# Reshaping an antibody Fv against 5-carboxymethyl-2-hydroxymuconate isomerase

A helical glutamate, within reach of two heavy-chain loops, marks this site on 5-carboxymethyl-2-hydroxymuconate isomerase from Alphaproteobacteria. All structures and outcomes here come from computational prediction of the interface, not from measurement.

Target sequence: MPHITIEFSKNLDKSLDMQKILQICLTTTKTNGLLDMSIVEARASQVDYGLTIEGEATFLHVKIALFPGRDAVKLATLSKAIHEELAAYANQEMNQTASISTQIVEMDPKFCFHS

Starting Fv: VH: EVQLQQSGAELVRPGALVKLSCKASGFSSSYNIMHWVKQRPEQGLELIGWIFLDDGEAIYDPKFQDKASITADTSSNTAYLQLSSLTSEDTAVYYCARPGPHFQVYWGQGTTLTVSS VL: DIKMTQSPSSMSASLGESVTITCKASRDIKGWLSWYQQKPWKSPKTLIYYTSQLIDGVPSRFSGSGSGQDYSLTISSLESDDTATYYCLQELSLLGTFGSGTKLELK

Here is the predicted structure of the unmutated complex.
Amino acid sequence: MPHITIEFSKNLDKSLDMQKILQICLTTTKTNGLLDMSIVEARASQVDYGLTIEGEATFLHVKIALFPGRDAVKLATLSKAIHEELAAYANQEMNQTASISTQIVEMDPKFCFHS
Amino acid sequence: EVQLQQSGAELVRPGALVKLSCKASGFSSSYNIMHWVKQRPEQGLELIGWIFLDDGEAIYDPKFQDKASITADTSSNTAYLQLSSLTSEDTAVYYCARPGPHFQVYWGQGTTLTVSS
Amino acid sequence: DIKMTQSPSSMSASLGESVTITCKASRDIKGWLSWYQQKPWKSPKTLIYYTSQLIDGVPSRFSGSGSGQDYSLTISSLESDDTATYYCLQELSLLGTFGSGTKLELK
Repeated sequence: MPHITIEFSKNLDKSLDMQKILQICLTTTKTNGLLDMSIVEARASQVDYGLTIEGEATFLHVKIALFPGRDAVKLATLSKAIHEELAAYANQEMNQTASISTQIVEMDPKFCFHS
Repeated sequence: EVQLQQSGAELVRPGALVKLSCKASGFSSSYNIMHWVKQRPEQGLELIGWIFLDDGEAIYDPKFQDKASITADTSSNTAYLQLSSLTSEDTAVYYCARPGPHFQVYWGQGTTLTVSS
Repeated sequence: DIKMTQSPSSMSASLGESVTITCKASRDIKGWLSWYQQKPWKSPKTLIYYTSQLIDGVPSRFSGSGSGQDYSLTISSLESDDTATYYCLQELSLLGTFGSGTKLELK
């Protein structure tokens, strides 16, 4: 079962609509065509503390966790598409720059269970 | 500039085979799917199937599994719809459609296929 | 295998009126429904995705709503340019399903 999880810095809470962010992730994933949407879950959590060498972190990071076996180019295409749509949304909504990143993570099926 | 250019109208006899094309230009590499859609005269839209343009993997509606073959030439960014054993039921306008940024869906201009004795 | 029941099949309405078109899915499609407009002699065009989200450039007099199995498209303040056939498309499954279409004519 694919999991889309988002960590975002607290200072984004007033600037971005997290329900809209989740919707963008799900819609982009659907449009991409790689995954069966009936088994995809998306959720977001706020990080209370974050720091960079330049001060308080302003970021949103997406992990797409799924089982191995899919083509690497298709996985990269999915990750890139989600990044592009989220970056476009953030650029429309914010006066400041946020670090936006996306990542594919492959889970070991020997250690994953679902009911 | 995003564009889908479809091949021209076809007039063919029953039992023949035809191959329609749809060339995409101006799309981001992040949007690599092409759909084919059939519309018979005075009837609605039917999804035939879709294909990943990067490797040619295709998915079909069961109703079209034995009628249609969807392929792609990744180097030219062109998708093809091949229809076999043509009958009057295959007379229709055929569209290609492809998603793009901001959840837009781009449609080709349509190709009219006429199957006539 | 998700069936879509779209109604009505056709309708007439006057300029400035409001109309509602409905689609019912054979199972819960969790909001994964789009609305398309096809004007005579033209390719289809997306109006709305994910139940209620307007595509850029679509007038706000088009609105979508619904949940579960039941969805609707409302067109308020009808204009002559709205003469078209409207289709829903369920997108929950890997292979989507169009509704049968609703032909709207302006009196």

Antibody residues carry H: (heavy) or L: (light) and are numbered sequentially along each chain; unprefixed residues are the target's. The glutamate is Glu85, and the site spans its helix, a second helix from Lys20 to Asn32, and the loop from Gly33 to Ser38. Each mutant is compared with the parent sequence, the best design so far.

## H:Phe52→Asn and H:Asp55→Ser

For this pair, predicted binding is much lower. In the parent, these CDR-H2 residues share Lys74: H:Phe52 lies against it and Gly33, while H:Asp55 forms a salt bridge. The mutant cannot be placed reliably, perhaps because it gives up both ring and charge.

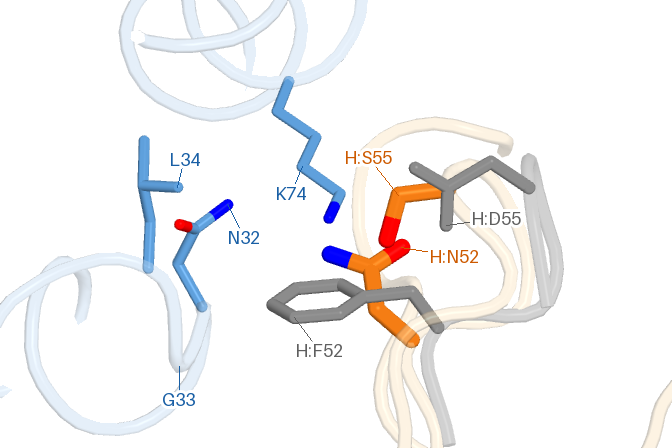
H:Phe52→Asn and H:Asp55→Ser, overlaid on the parent's pose near Gly33 and Lys74, with old side chains gray, new ones orange and target residues blue. These views use one predicted model apiece and draw its polar contacts as dashes; the discussion ignores those that don't recur across predictions.

## H:Asp55→Tyr and H:Pro101→Arg

Modelled binding deteriorates sharply after these changes. Tyrosine cannot keep the Lys74 salt bridge, and arginine replaces a CDR-H3 proline that only grazes Glu85. With no dependable pose, either could be responsible.

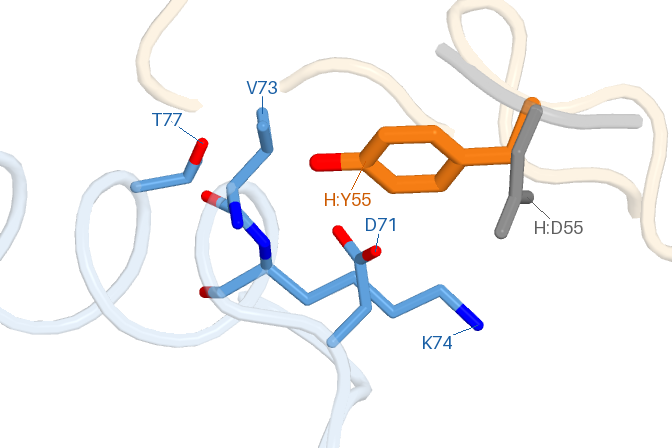
H:Asp55→Tyr beside Asp71, Val73, Lys74 and Thr77.

## H:Ile33→Ala and L:Leu94→Gln

The computed verdict on this pair is strongly unfavorable. H:Ile33 in CDR-H1 rests against Asn32, and L:Leu94 in CDR-L3 brushes Gly33 and Leu35. Both changes reduce nonpolar surface, a possible cause, though the mutant's position is unresolved.

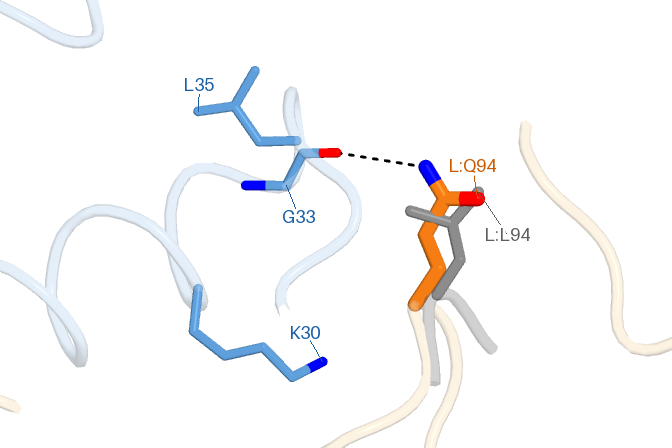
L:Leu94→Gln near Lys30, Gly33 and Leu35.

## H:Tyr31→His and H:Gly100→Pro

Modelling suggests that this mutant loses much of its affinity. H:Tyr31 hydrogen-bonds to Glu85, which H:Gly100 just reaches. The shorter histidine may miss that bond, and proline may constrain CDR-H3, but no trustworthy pose emerges to check either idea.

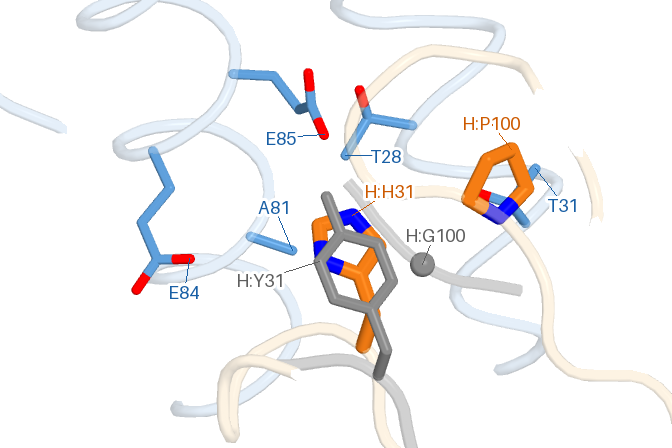
H:Tyr31→His and H:Gly100→Pro near Thr28, Thr31 and Glu85.

## H:Ser30→Ala, H:Ile33→Leu and H:Asp54→Glu

This mutant looks like a far worse binder in the prediction. H:Ser30 contacts Ala81 and hydrogen-bonds to Glu84, and alanine lacks its hydroxyl. The other changes reshape the side chain against Asn32 and lengthen an acid skimming Val73 and Lys74. The complex is too uncertain to separate their effects.

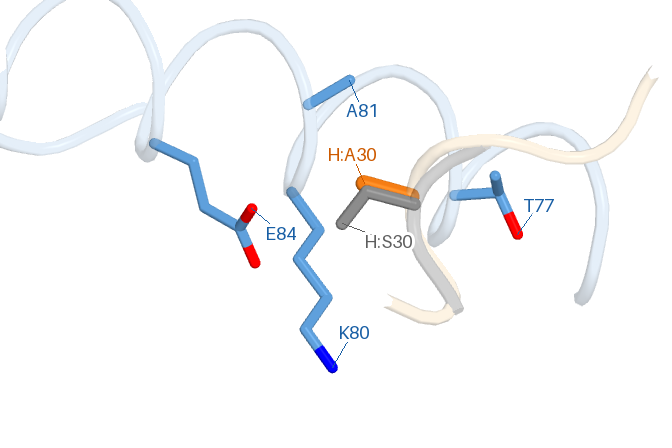
H:Ser30→Ala beside Lys80, Ala81 and Glu84.

## H:Asn32→Pro and H:Pro101→His

For these changes, predicted binding is higher. H:Pro32 settles against Thr77, which asparagine only grazed, while H:His101 stays as marginal to Glu85 as proline was. H:Tyr31 gains contact with Thr28 and Asn32, and H:Ser30 adds a backbone hydrogen bond to Asn32, though H:Ile33 loses touch with it. Proline may hold CDR-H1 in a helpful shape, but neither change is tested alone. Both enter the parent sequence.

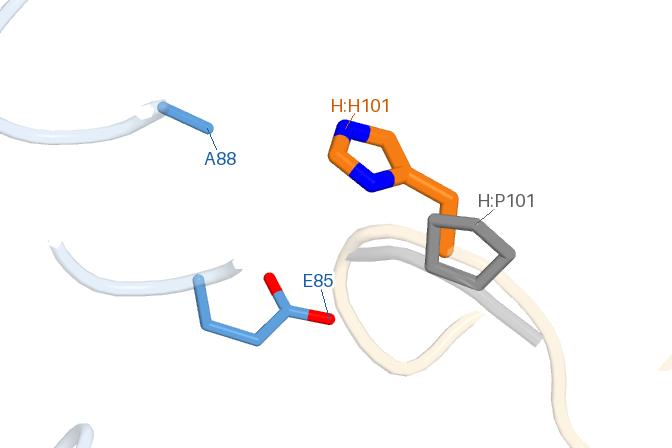
H:Pro101→His near Glu85 and Ala88.

## H:His102→Gly, L:Trp32→Phe and L:Leu94→Phe

Modelled binding improves after these three changes. H:Gly102 keeps the backbone hydrogen bond to Glu85, which needs no side chain, and H:His101 now bonds to Glu85 too. In CDR-L1, the smaller L:Phe32 retains Leu26, Lys30 and Met37 but releases Thr27. L:Phe94 lies against Leu35 and Asp36, where leucine only skimmed the loop, and L:Leu92 gains Met37. The credit belongs to the set, and all three are carried forward.

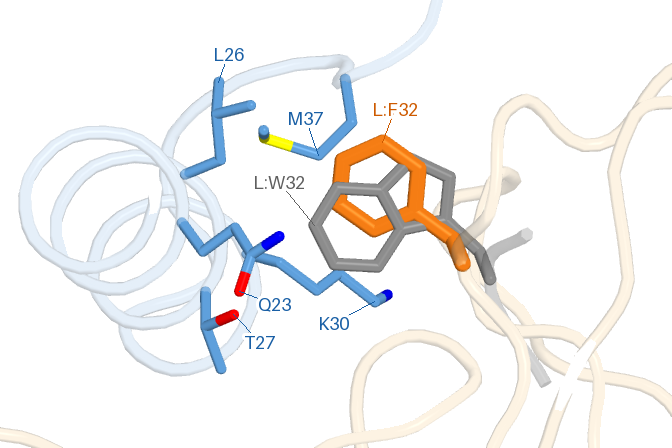
L:Trp32→Phe among Leu26, Thr27, Lys30 and Met37.

## H:Tyr31→Val and L:Lys30→Pro

The computed call here is strongly unfavorable. H:Tyr31 now spans Thr28, Thr31, Asn32 and Glu85, while L:Lys30 hydrogen-bonds to the Ser38 backbone. Neither replacement side chain can make a hydrogen bond, which may be why the mutant finds no reliable placement.

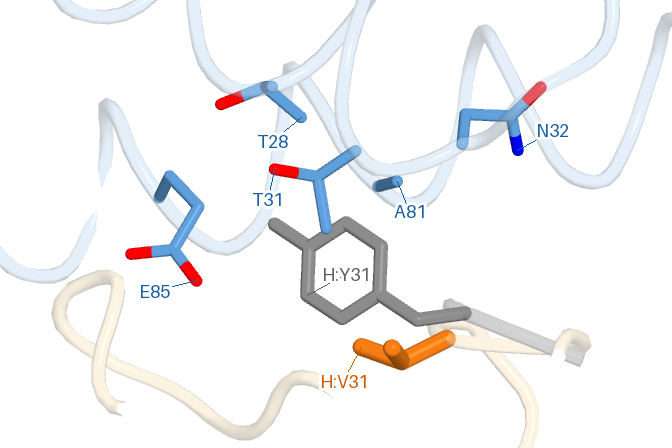
H:Tyr31→Val near Thr28, Thr31, Asn32 and Glu85.

## H:Phe103→His and L:Tyr50→Ile

Modelling suggests a large loss of affinity for this pair. H:Phe103 in CDR-H3 bridges both helices, touching Ile24, Thr27, Thr28 and Glu85. Histidine keeps only Thr27, adding a hydrogen bond there. In CDR-L2, L:Ile50 contacts Thr27 instead of Gln23. The new bond apparently cannot replace broad packing.

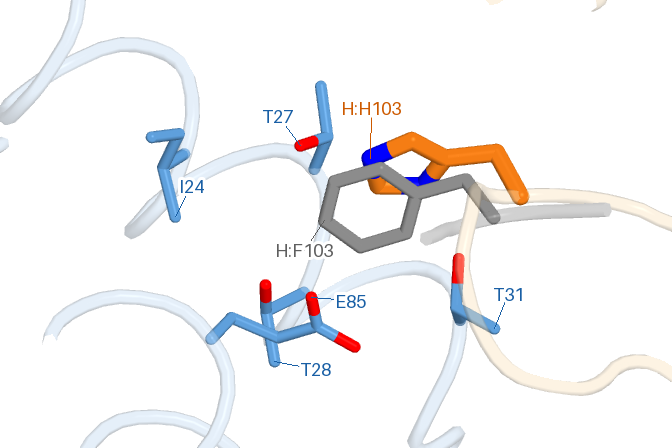
H:Phe103→His facing Ile24, Thr27, Thr28 and Glu85.

## H:Gly102→Ser, H:Phe103→Trp and L:Phe94→Leu

This mutant looks far weaker than the parent in the model. H:Ser102 preserves the backbone bond to Glu85, and L:Leu94 still meets Leu35 and Asp36. H:Trp103 hydrogen-bonds to Thr27 but loses Thr28, while H:Tyr31 leaves Asn32 and L:Tyr49 loses its bond to Lys20. The larger ring may disturb the fit.

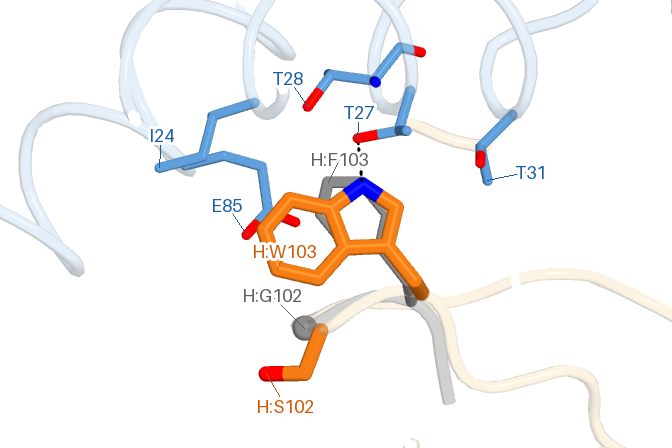
H:Phe103→Trp and H:Gly102→Ser near Ile24, Thr27, Thr28 and Glu85.

## H:Tyr31→Phe and H:Pro32→Gly

For this pair, predicted binding is lower. Lacking the hydroxyl, H:Phe31 only grazes Glu85 and leaves Thr28, Thr31 and Asn32. H:Gly32 lets go of Thr77, and the H:Ser30 backbone bond to Asn32 disappears. A missing anchor and a looser loop could both contribute.

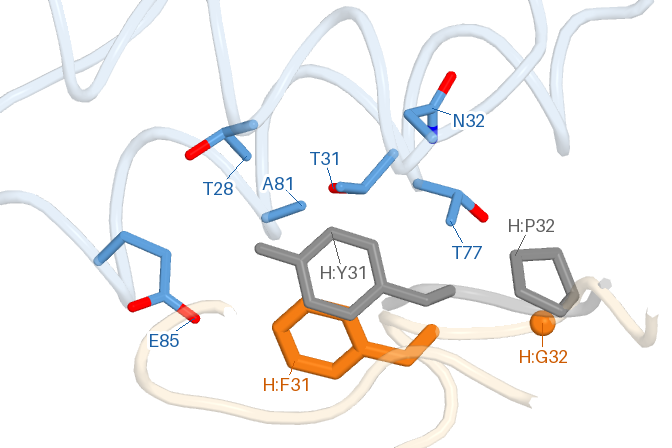
H:Tyr31→Phe and H:Pro32→Gly near Thr28, Asn32, Thr77 and Glu85.

## L:Tyr49→Trp and L:Leu92→Asp

Modelled binding remains comparable after these changes. At framework position L:49, tryptophan trades the Lys20 hydrogen bond for contact with Gln23 and Ile24, keeping Thr27. L:Asp92 exchanges Met37 and Ser38 for a salt bridge and backbone bond to Lys30, while its neighbors lose contacts with that lysine. Gains and losses seem to cancel, and the parent sequence stays.

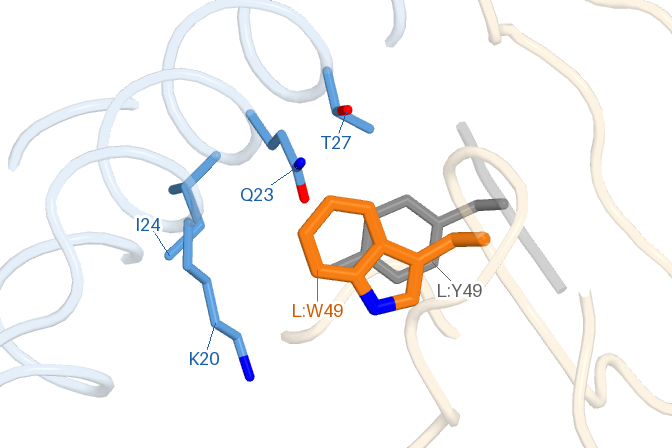
L:Tyr49→Trp beside Lys20, Gln23, Ile24 and Thr27.

## L:Phe32→Trp and L:Phe94→Asn

The computed call on this pair is neutral. L:Trp32 regains Thr27 and drops Met37, and L:Asn94 makes no lasting contact. Neither phenylalanine therefore appears indispensable, although the changes could offset each other. Neither change is kept.

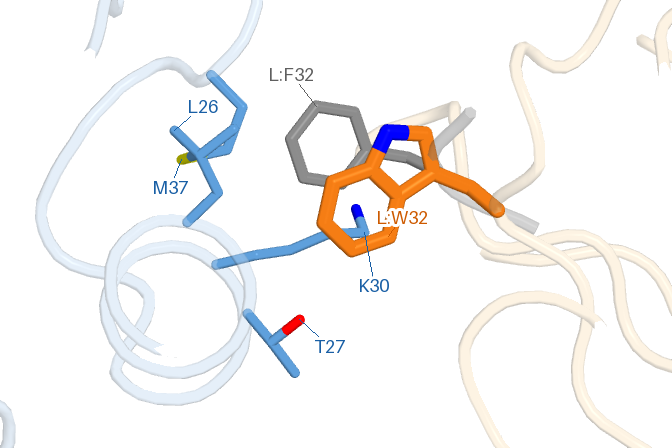
L:Phe32→Trp among Leu26, Thr27, Lys30 and Met37.

## H:Asp55→Glu and L:Leu92→Pro

Modelling suggests that this mutant loses affinity. H:Glu55 keeps the Lys74 salt bridge and adds packing. L:Pro92 pulls back from Met37 and Ser38, and L:Glu91 and L:Ser93 lose their backbone bonds to Lys30. Proline may distort CDR-L3, at a cost that new salt bridges from L:Glu91 to Lys30 and H:Glu57 to Lys74 do not repay.

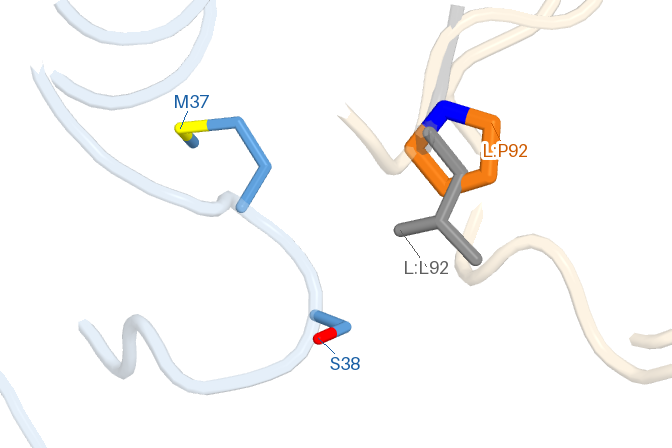
L:Leu92→Pro near Met37 and Ser38.

## L:Gly31→Asn and L:Leu95→Ile

This mutant looks like a better binder in the prediction. Neither position, in CDR-L1 and CDR-L3 respectively, touches the target consistently before or after, so contacts do not explain the gain. Both changes join the parent sequence.

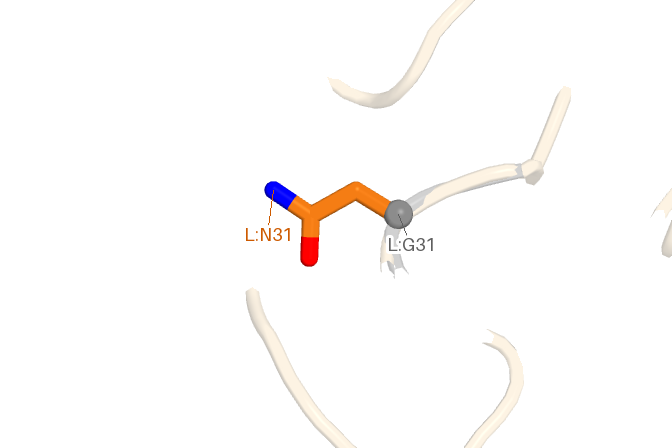
L:Gly31→Asn, with no target residue close enough to draw.

## H:Gly102→Ala and H:Phe103→Trp

For this pair, predicted binding is lower. H:Ala102 maintains the backbone bond to Glu85. H:Trp103 again hydrogen-bonds to Thr27, but loses Thr28 and Glu85. The H:Asp54 salt bridge to Lys74 and the L:Tyr49 bond to Lys20 also go. Both tryptophan mutants add a side chain at H:102, so crowding could come from either position.

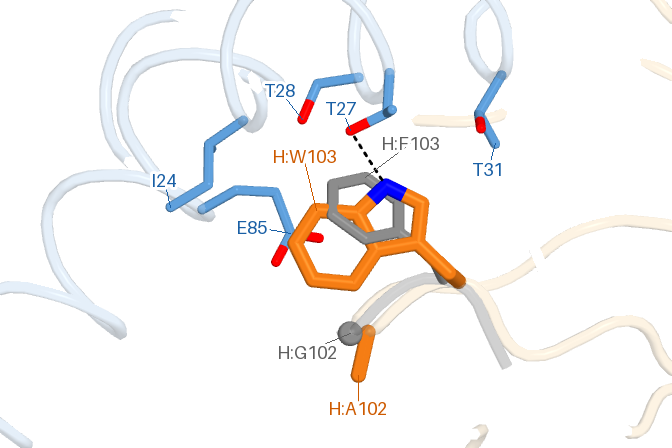
H:Phe103→Trp and H:Gly102→Ala near Ile24, Thr27, Thr28 and Glu85.

## The resulting Fv

The best design combines H:Asn32→Pro, H:Pro101→His, H:His102→Gly, L:Gly31→Asn, L:Trp32→Phe, L:Leu94→Phe and L:Leu95→Ile. It is predicted to bind far better than the starting Fv, with moderate confidence in the modelled interface.

Its sequence: VH: EVQLQQSGAELVRPGALVKLSCKASGFSSSYPIMHWVKQRPEQGLELIGWIFLDDGEAIYDPKFQDKASITADTSSNTAYLQLSSLTSEDTAVYYCARPGHGFQVYWGQGTTLTVSS VL: DIKMTQSPSSMSASLGESVTITCKASRDIKNFLSWYQQKPWKSPKTLIYYTSQLIDGVPSRFSGSGSGQDYSLTISSLESDDTATYYCLQELSFIGTFGSGTKLELK

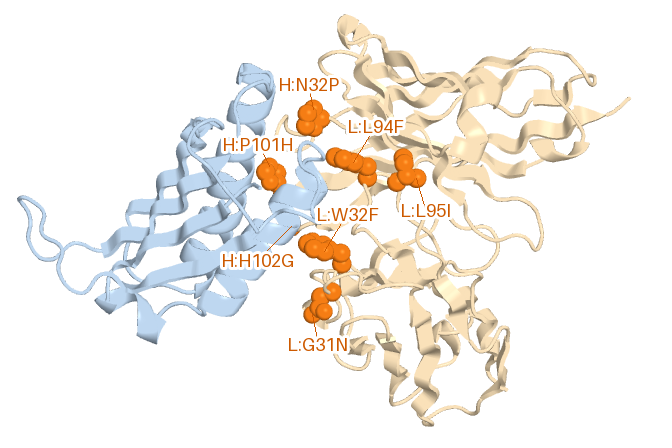
The whole final complex, with the target pale blue, the Fv pale orange and side chains that differ from the start as orange spheres.

## What this target wants from a binder

Since every mutant combines changes, single-position preferences are inferences. The predictions favor surrounding Glu85 with hydrogen bonds from H:Tyr31, H:His101 and the backbone of H:Gly102. Nearby, they favor a serine at H:30 for Glu84, a proline at H:32 against Thr77, and a phenylalanine at H:103 spanning Ile24, Thr27 and Thr28. Lys74 suits the acids at H:54 and H:55, with H:Phe52 alongside over Gly33.

The light chain seems more forgiving. Either phenylalanine or tryptophan at L:32 covers Leu26 and Lys30, and L:49, L:92 and L:94 accept some substitutions. The best design also holds Lys30 through backbone bonds from L:Glu91 and L:Ser93.

The predictions argue against replacing H:Tyr31, removing the charge at H:55, putting histidine or tryptophan at H:103, or placing proline at L:92. An added polar contact is not enough: several mutants gain a Thr27 hydrogen bond or a Lys74 salt bridge, give up packing, and are predicted to bind less well.